Student: The target is bacterial elongation factor P: MPLAKDIKRGMIVTYQDAPCLIESVQVQTPSARGAATLYKFRARNLITKQKVDISLKGTEGLEEANFERRPVTYMYADAQEVHFLDSQDFNEYVLPREALEEELKYLKEGLEGLFVLIYEGQWVGIQLPVAVELKVVQCDPYVRGASATGRTKPAVLETGLVIQVPEYISEGETVKVDTRSGEFLSRV
The starting minibinder is: SEAFRIYMKHKVFKKVIDNLMKSPKDRKDGRELSKKVDKAYDKYEKGKITAKEINAEWKPLALRIWKLLDEKKAREAKEKGGKGNNQ

Predicted starting complex, target first:
Amino acid sequence: MPLAKDIKRGMIVTYQDAPCLIESVQVQTPSARGAATLYKFRARNLITKQKVDISLKGTEGLEEANFERRPVTYMYADAQEVHFLDSQDFNEYVLPREALEEELKYLKEGLEGLFVLIYEGQWVGIQLPVAVELKVVQCDPYVRGASATGRTKPAVLETGLVIQVPEYISEGETVKVDTRSGEFLSRV
Amino acid sequence: SEAFRIYMKHKVFKKVIDNLMKSPKDRKDGRELSKKVDKAYDKYEKGKITAKEINAEWKPLALRIWKLLDEKKAREAKEKGGKGNNQ
């Protein structure tokens, strides 16, 4: 069981019987003799989507939340729903589009390495692969020597995501993109 | 709609099989599975089988495809990890 000092931003902990994503950590060092150090966490309940404030002494801890991770393949999205196919039992997961608007920027048909996260029989989100490969559908043409300046240019990818790429990248190329930062990683 | 969902499943199968076949070791199995997936879809489009029947026909094919993909990923991880391990 991680103690308060070991709980970091990005961890998902069980708090009040719900999975909570830790969004920030603040340590209050005591100014009074005998006062305990307090660890204050801003978190988000992943089921209710509500913000939660958690305060712990250094001797207290929280269990990491235990998720079932179901491997899925992205099928498609419409105006209301996002459809995934479970890779282990061929069942479908249909999740609300509004919960996945940011993730949709990285989803292309047939994308693998995805997981639907299940907590106590209920989905709570998806986990993207760390990086995805997306085709450039629009960017300014490569001009020899332009990359010597170190400048970047905008590229529209097949999912509609717009990123900055090096000048040497051409339309029709596939690029590797970090799904956490939205940044160009490499040419593929 | 049901027909649209079947169409989209077919597209996903084709893309997943294409990813599998990027490995030369898996190309023969991938071509065989692609033929079976397409044959079932053709029967569905011609009205010879129902949506329930094509999903039942596709399920063992999907499981086989995913198994081959898992084996491909395991081979690729061993090759990468084997180069990086010093014992």
């Amino acid at each position: 069981m991680p103690l308060a000092k070991d709980i970091k931003r990005g961890m998902i902990v069980t708090y009040q019987d719900a999975p909570c994503l830790i969004e920030s950590v603040q340590v209050q060092t005591p100014s009074a003799r005998g006062a305990a150090t307090l660890y204050k966490f801003r978190a988000r309940n992943l089921i209710t989507k509500q913000k939660v404030d958690i305060s712990l002494k250094g001797t207290e801890g929280l269990e990491e939340a235990n998720f079932e991770r179901r491997p899925v393949t992205y099928m498609y999205a419409d105006a209301q729903e996002v459809h995934f196919l479970d890779s282990q039992d061929f069942n479908e997961y249909v999740l609300p589009r509004e919960a996945l608007e940011e993730e949709l920027k990285y989803l292309k048909e047939g994308l693998e390495g995805l997981f639907v996260l299940i907590y106590e029989g209920q989905w709570v989100g998806i986990q993207l692969p760390v990086a995805v490969e997306l085709k450039v559908v629009q960017c300014d043409p490569y001009v020899r020597g332009a990359s010597a300046t170190g400048r970047t240019k905008p590229a529209v990818l097949e999912t509609g995501l717009v990123i900055q790429v090096p000048e040497y990248i051409s339309e029709g190329e596939t690029v590797k993109v970090d799904t956490r930062s939205g940044e160009f990683l490499s040419r593929v | 709609s049901e027909a649209f969902r079947i169409y989209m499943k077919h597209k996903v199968f084709k893309k997943v099989i294409d990813n599998l076949m990027k490995s030369p070791k898996d190309r023969k199995d991938g071509r065989e599975l692609s033929k079976k997936v397409d044959k079932a879809y053709d029967k569905y489009e011609k009205g010879k089988i129902t949506a329930k029947e094509i999903n039942a026909e596709w399920k063992p094919l999907a499981l086989r495809i995913w198994k081959l993909l898992d084996e491909k990923k395991a081979r690729e991880a061993k090759e990468k990890g084997g180069k990086g391990n010093n014992q």

Tutor: Every structure and binding outcome here is an in silico prediction, not a measurement.

Student: What happens to binding if we go with N55K?

Tutor: Predicted binding gets much weaker. The binder's Asn55, on helix 3, only grazes target Phe90, yet with lysine there the binder cannot be placed reliably. So slight a contact doesn't explain so large a loss. The starting design remains the incumbent.

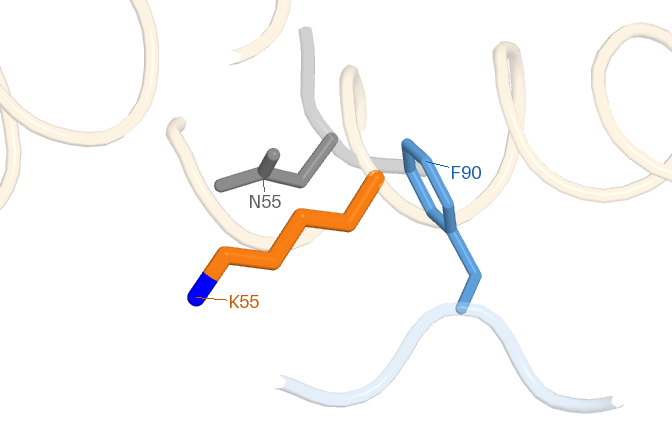
N55K near target Phe90, with the old side chain in gray, the new one in orange and the target in blue. The close-ups each come from a single predicted structure, whose polar contacts are dashed; the discussion ignores those that don't recur across predictions.

Student: Is L63M+W66Y deleterious to binding?

Tutor: No, it is predicted to be neutral, so it isn't kept. On binder helix 3, Leu63 brushes target Gln88, and methionine brushes Asp89 as well. Tyrosine rests against target Ser87 as the binder's Trp66 does, which suggests that a smaller aromatic ring can serve here, at least in this pairing.

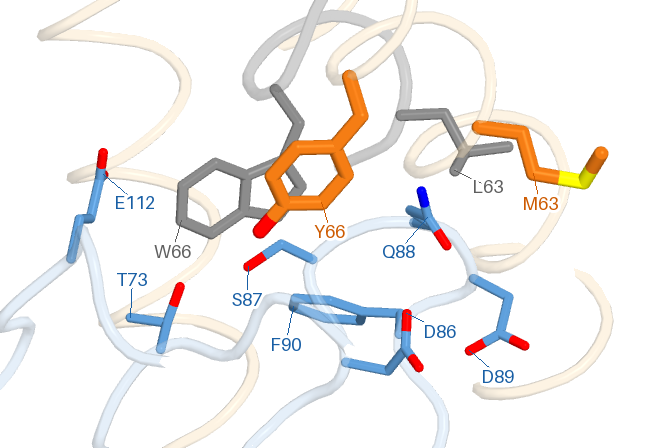
L63M+W66Y with target Thr73, Glu112 and the stretch from Asp86 to Phe90.

Student: Tell me if L63S compromises binding.

Tutor: No, predicted binding is intact, and the incumbent stays. The binder's Ser63 hydrogen-bonds to the backbone of target Gln88, where leucine makes only light contact. Other contacts come and go without net benefit. Position 63 apparently doesn't need a hydrophobic side chain beside this polar loop.

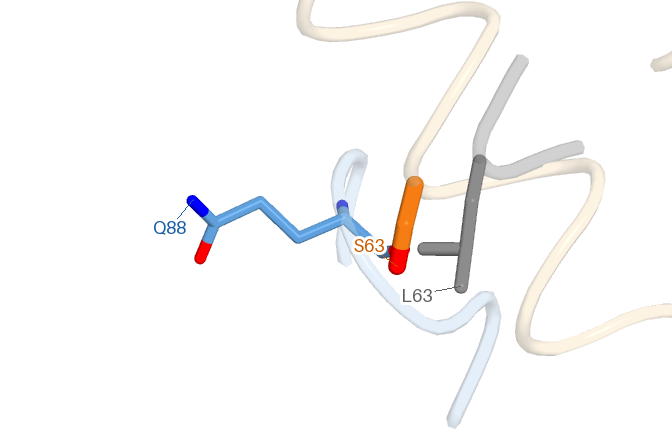
L63S beside target Gln88.

Student: Rank R5M+V12S against the incumbent: which binds more strongly?

Tutor: The incumbent, by a wide predicted margin. On binder helix 1, Arg5 forms a salt bridge with target Glu92, and Val12 lies against target Met75. The variant has no dependable bound structure. Losing the charge could be responsible, as could putting a hydroxyl beside a nonpolar methionine, but the effects can't be separated.

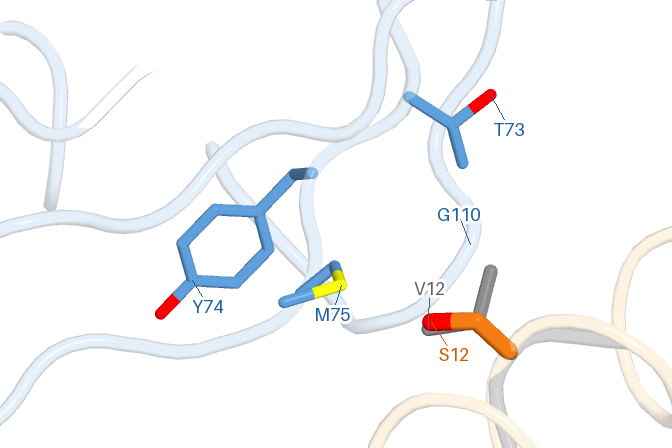
V12S laid onto the incumbent's pose, with target Thr73, Tyr74, Met75 and Gly110.

Student: Classify K11R as affinity-enhancing, affinity-reducing or neutral.

Tutor: Affinity-enhancing in the predictions, so this variant becomes the incumbent. Lysine and arginine at this helix 1 position both form a salt bridge with Glu109 in a target loop. Arginine's broad guanidinium group may meet the carboxylate with better geometry, though the contacts themselves show no difference.

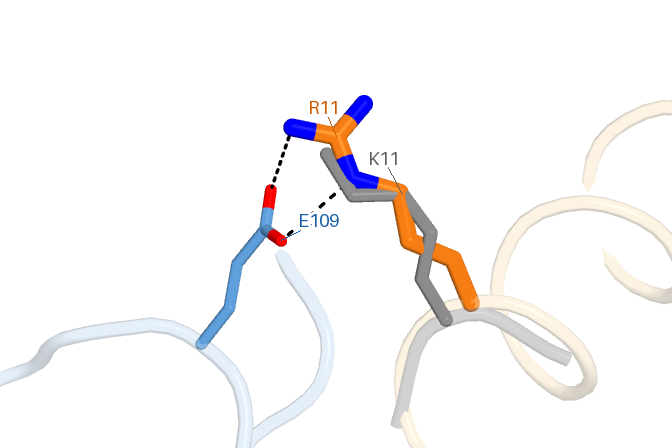
K11R beside target Glu109.

Student: Say what N55L+A62S does to the interaction.

Tutor: It greatly loosens the modelled interaction and is dropped. In the incumbent, Asn55 and Ala62 of helix 3 both sit against target Phe90. The binder's Leu55 makes no lasting contact, while its Ser62 stays against the ring and hydrogen-bonds to the backbone of target Ser87. That bond evidently doesn't compensate, and either substitution could be at fault.

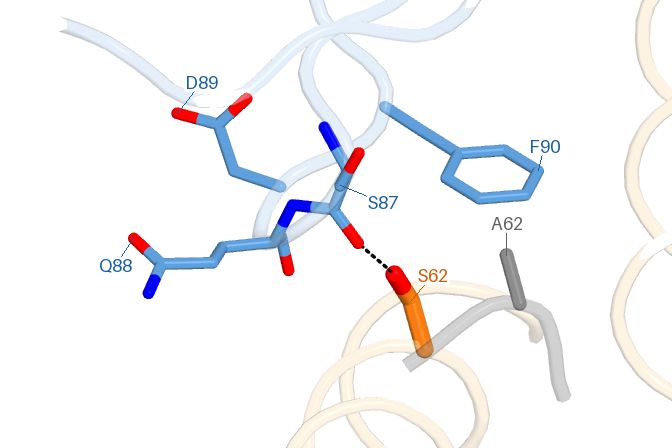
A62S with target Ser87, Gln88, Asp89 and Phe90.

Student: What happens to binding with K59V?

Tutor: It is predicted to get far weaker, so Lys59 stays on binder helix 3. Lysine lies against target Phe90, whereas valine meets target Asp89 instead, and the binder's Asn55 also loses its hold on the ring. Lysine's long, flexible chain probably suits an aromatic ring beside an acidic loop better than a short, branched one does.

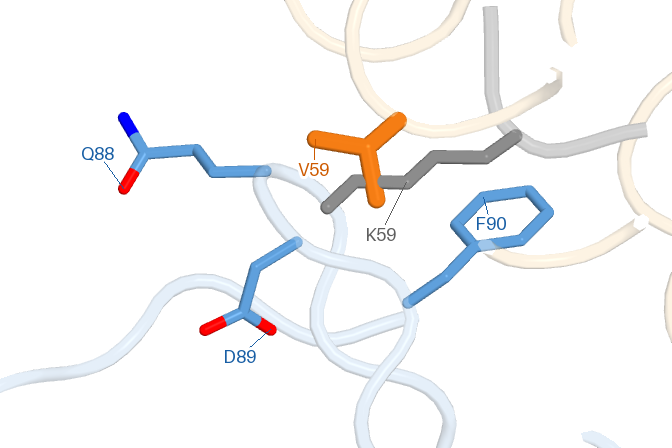
K59V with target Gln88, Asp89 and Phe90.

Student: Is K9L+F13Y deleterious?

Tutor: Yes, severely so in the predictions, and it is set aside. On helix 1, the binder's Lys9 touches target Met75 and Leu85 and pairs with Glu92, while its Phe13 meets target Phe90. No trustworthy complex emerges for the variant. Leucine cannot form the salt bridge, and tyrosine brings a hydroxyl to a nonpolar patch; either might account for that.

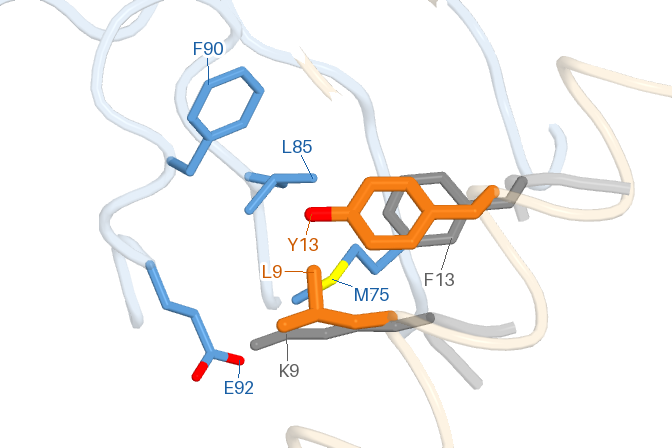
K9L+F13Y with target Met75, Leu85, Phe90 and Glu92.

Student: Tell me if K73R compromises binding.

Tutor: It doesn't; it strengthens predicted binding and joins K11R in the incumbent. Lys73, on binder helix 3, skims target Glu112 and Gly113, and arginine skims only Glu112. A better-placed positive charge near that acid is plausible, but these faint contacts don't establish a cause.

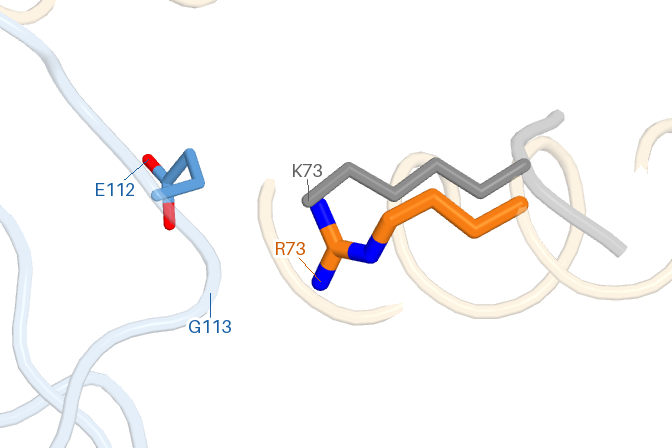
K73R near target Glu112 and Gly113.

Student: Rank A62G against the incumbent: which binds more strongly?

Tutor: The incumbent is predicted to bind far more strongly. The methyl group of binder Ala62 rests on target Phe90, which glycine hardly reaches. The binder shifts, and its Asn55, Trp58 and Lys59 all lose their packing against that ring. The methyl probably helps seat helix 3, and glycine may also make the helix less stable.

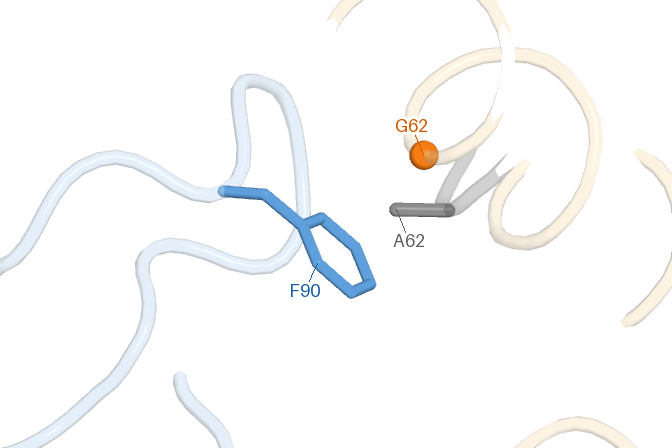
A62G beside target Phe90.

Student: How would you classify N55F for affinity?

Tutor: Strongly affinity-reducing, as modelled, so it isn't kept. The binder's Asn55 sits against target Phe90, but phenylalanine makes only glancing contact, and binder Lys59 comes off the ring too. With lysine also faring poorly, and leucine in a pair, this position seems to prefer a compact polar side chain.

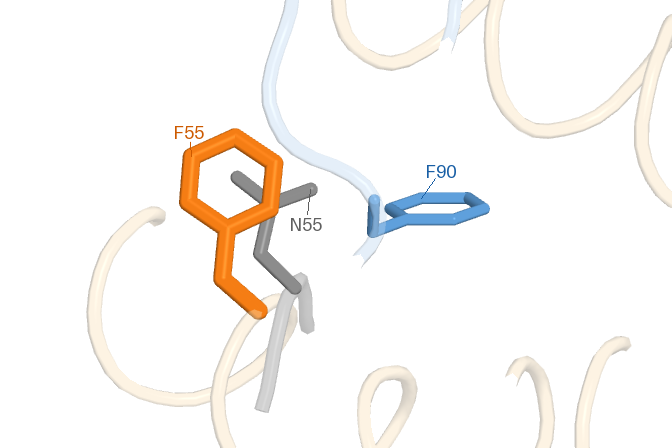
N55F beside target Phe90.

Student: Say what R5E+K9A does to the interaction.

Tutor: It sharply loosens the predicted interaction, and the incumbent stands. There, binder Arg5 only brushes target Tyr76, His83 and Glu92, while binder Lys9 bridges to Glu92 and lies along Met75 and Leu85. The variant can't be positioned with confidence. Alanine removes lysine's reach and charge, and glutamate may repel target Glu92, but their shares are unknown.

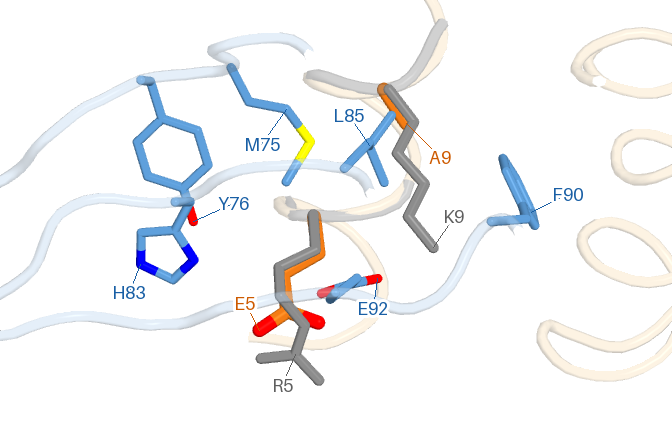
R5E+K9A laid onto the incumbent's pose, with target Met75, Tyr76, His83, Leu85, Phe90 and Glu92.

Student: What happens if we go with K15I+A62L?

Tutor: Predicted binding improves, and both substitutions enter the incumbent. On helix 1, the binder gives up Lys15's salt bridge to target Glu109, and isoleucine only grazes Glu109 and Gly110. Binder Leu62 keeps alanine's contact with target Phe90, while binder Trp58 loses its own, and binder Phe13 gains target Met75. Leucine may cover the ring more fully, but neither substitution can be credited alone.

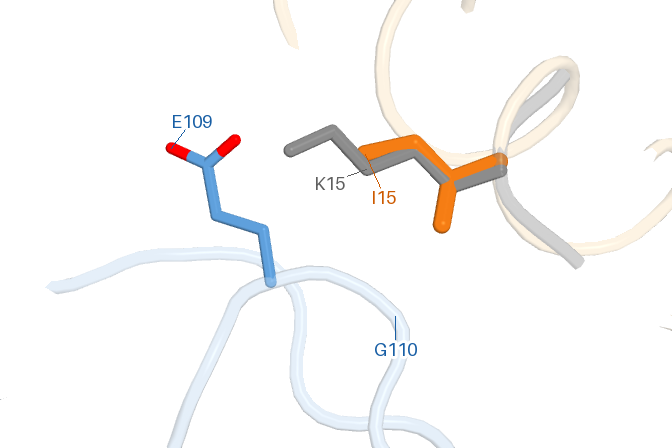
K15I near target Glu109 and Gly110.

Student: Is K59I deleterious to binding?

Tutor: Yes, it is predicted to be highly deleterious and is discarded. The binder's Lys59 leans on target Phe90, and with isoleucine no convincing bound arrangement appears. Like valine, isoleucine is uncharged and branches close to the backbone, so charge, reach or helix stability could each matter.

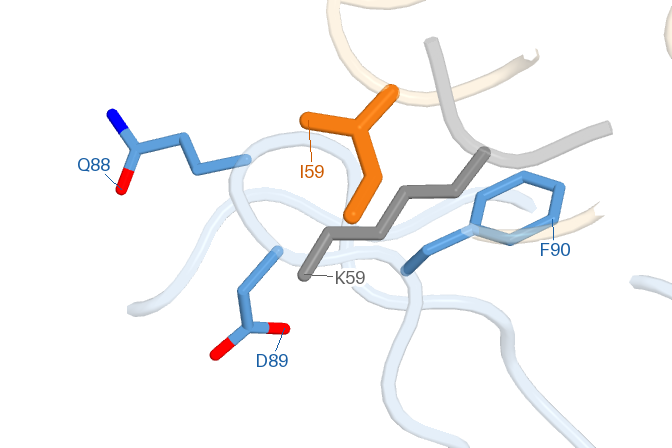
K59I with target Gln88, Asp89 and Phe90.

Student: Tell me if F13L compromises binding.

Tutor: Yes, predicted binding is badly compromised, so the binder keeps Phe13. Its ring spans target Met75, Leu85 and Phe90, whereas leucine reaches only Phe90. Binder Trp66 also loses its hydrogen bond to target Thr73 and its contact with Leu85. The broader ring seems necessary to fill this hydrophobic patch.

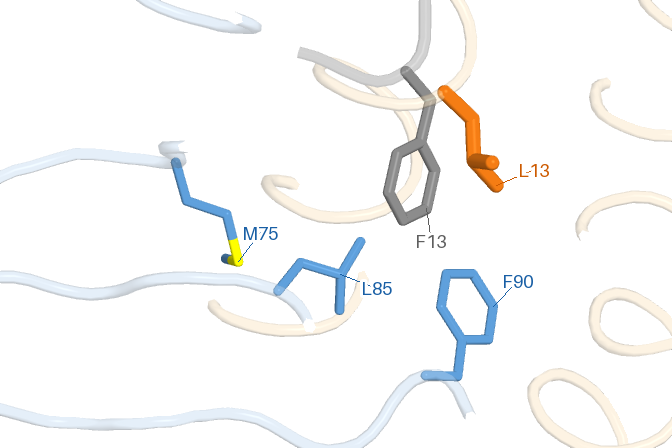
F13L with target Met75, Leu85 and Phe90.

Student: Rank L69K against the incumbent: which is stronger?

Tutor: The incumbent is expected to bind more strongly. Leu69, on binder helix 3, lightly touches target Glu112, and lysine forms a salt bridge with it. Meanwhile, binder Phe13 loses target Met75 and Leu85, and binder Lys59 loses target Phe90. The new charge pair may be worth less than the packing it disturbs.

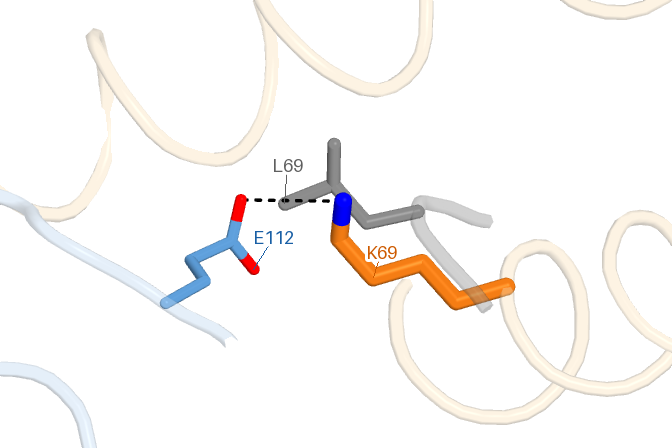
L69K beside target Glu112.

Student: Classify K9R+I15Y as affinity-enhancing, affinity-reducing or neutral.

Tutor: Affinity-reducing, by a large computed margin, so neither is kept. In the incumbent, Lys9 contacts target Met75 and pairs with Glu92, while Ile15 skims target Glu109 and Gly110. The variant's placement is too uncertain to read contacts from. Arginine preserves the charge, so the trouble may be the shape or bulk of either new side chain.

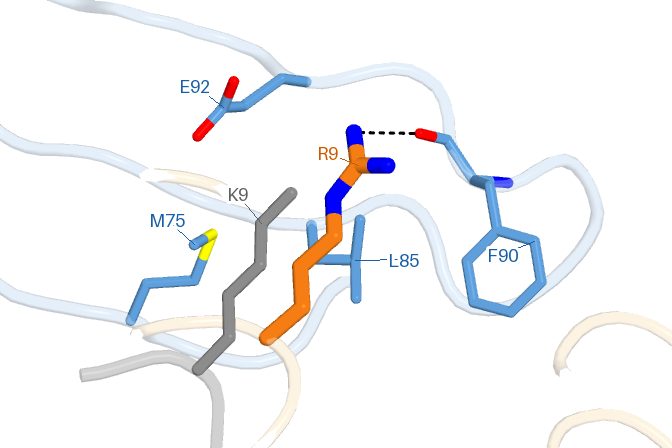
K9R with target Met75, Leu85, Phe90 and Glu92.

Student: Say what R11Y does to the interaction.

Tutor: Nothing notable; the predicted interaction holds, and the incumbent keeps Arg11. Tyrosine trades the salt bridge with target Glu109 for packing against it, and binder Ile15 settles against that residue too. Since arginine outdoes lysine and tyrosine matches arginine, a broad, flat group may matter here as much as charge.

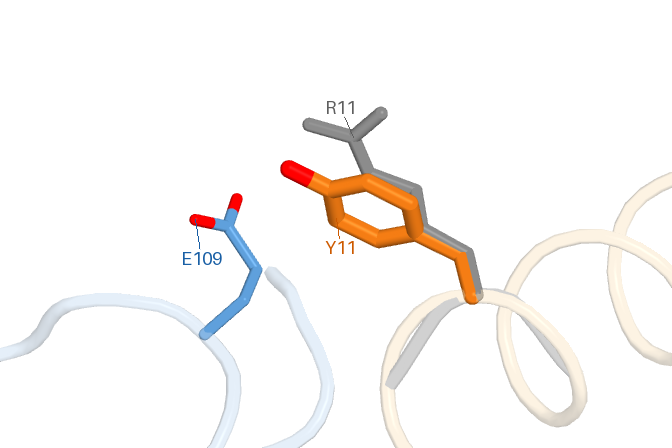
R11Y beside target Glu109.

Student: Which design comes out best overall?

Tutor: The one carrying K11R+K15I+A62L+K73R, which has a confidently modelled interface and is predicted to bind far better than the start. Its sequence is: SEAFRIYMKHRVFKIVIDNLMKSPKDRKDGRELSKKVDKAYDKYEKGKITAKEINAEWKPLLLRIWKLLDEKRAREAKEKGGKGNNQ

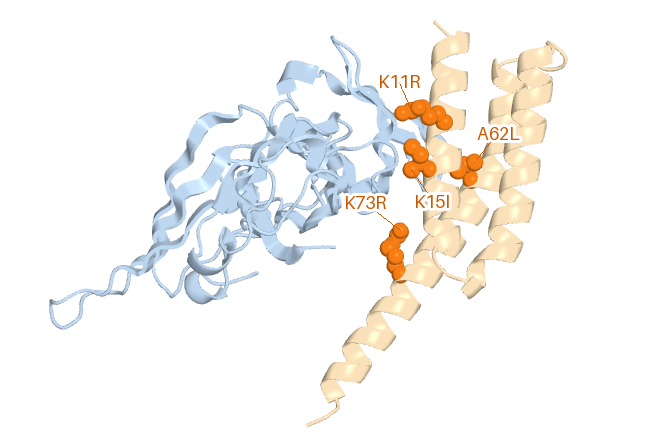
The whole final complex, with the target in pale blue, the binder in pale orange and the side chains changed by K11R+K15I+A62L+K73R as orange spheres.

Student: What does this target want from a binder?

Tutor: The predictions favor close coverage of the hydrophobic patch formed by Met75, Leu85 and Phe90 on the target's strands. From binder helix 1, aromatic Phe13 spans the patch and Val12 adds nonpolar contact, while Phe4 and Met8 cover nearby target Tyr76. From binder helix 3, the long chain of Lys59 and a nonpolar side chain at 62 meet target Phe90. The binder's Trp66 lies along target Leu85 to Ser87 and hydrogen-bonds to Thr73 and Glu112, though tyrosine is tolerated in the pairing tried.

Around that patch, the predictions favor binder Lys9 facing target Glu92, arginine or tyrosine at 11 facing target Glu109, arginine at 73 near target Glu112, and a compact asparagine at 55. Binder position 63 is permissive.

They disfavor glycine at binder position 62, leucine at 13, valine or isoleucine at 59, and larger side chains at 55. Replacing Lys9 looks risky, although it is only ever changed alongside another residue. As L69K suggests, a new salt bridge is no assurance of better predicted binding when hydrophobic packing is lost with it.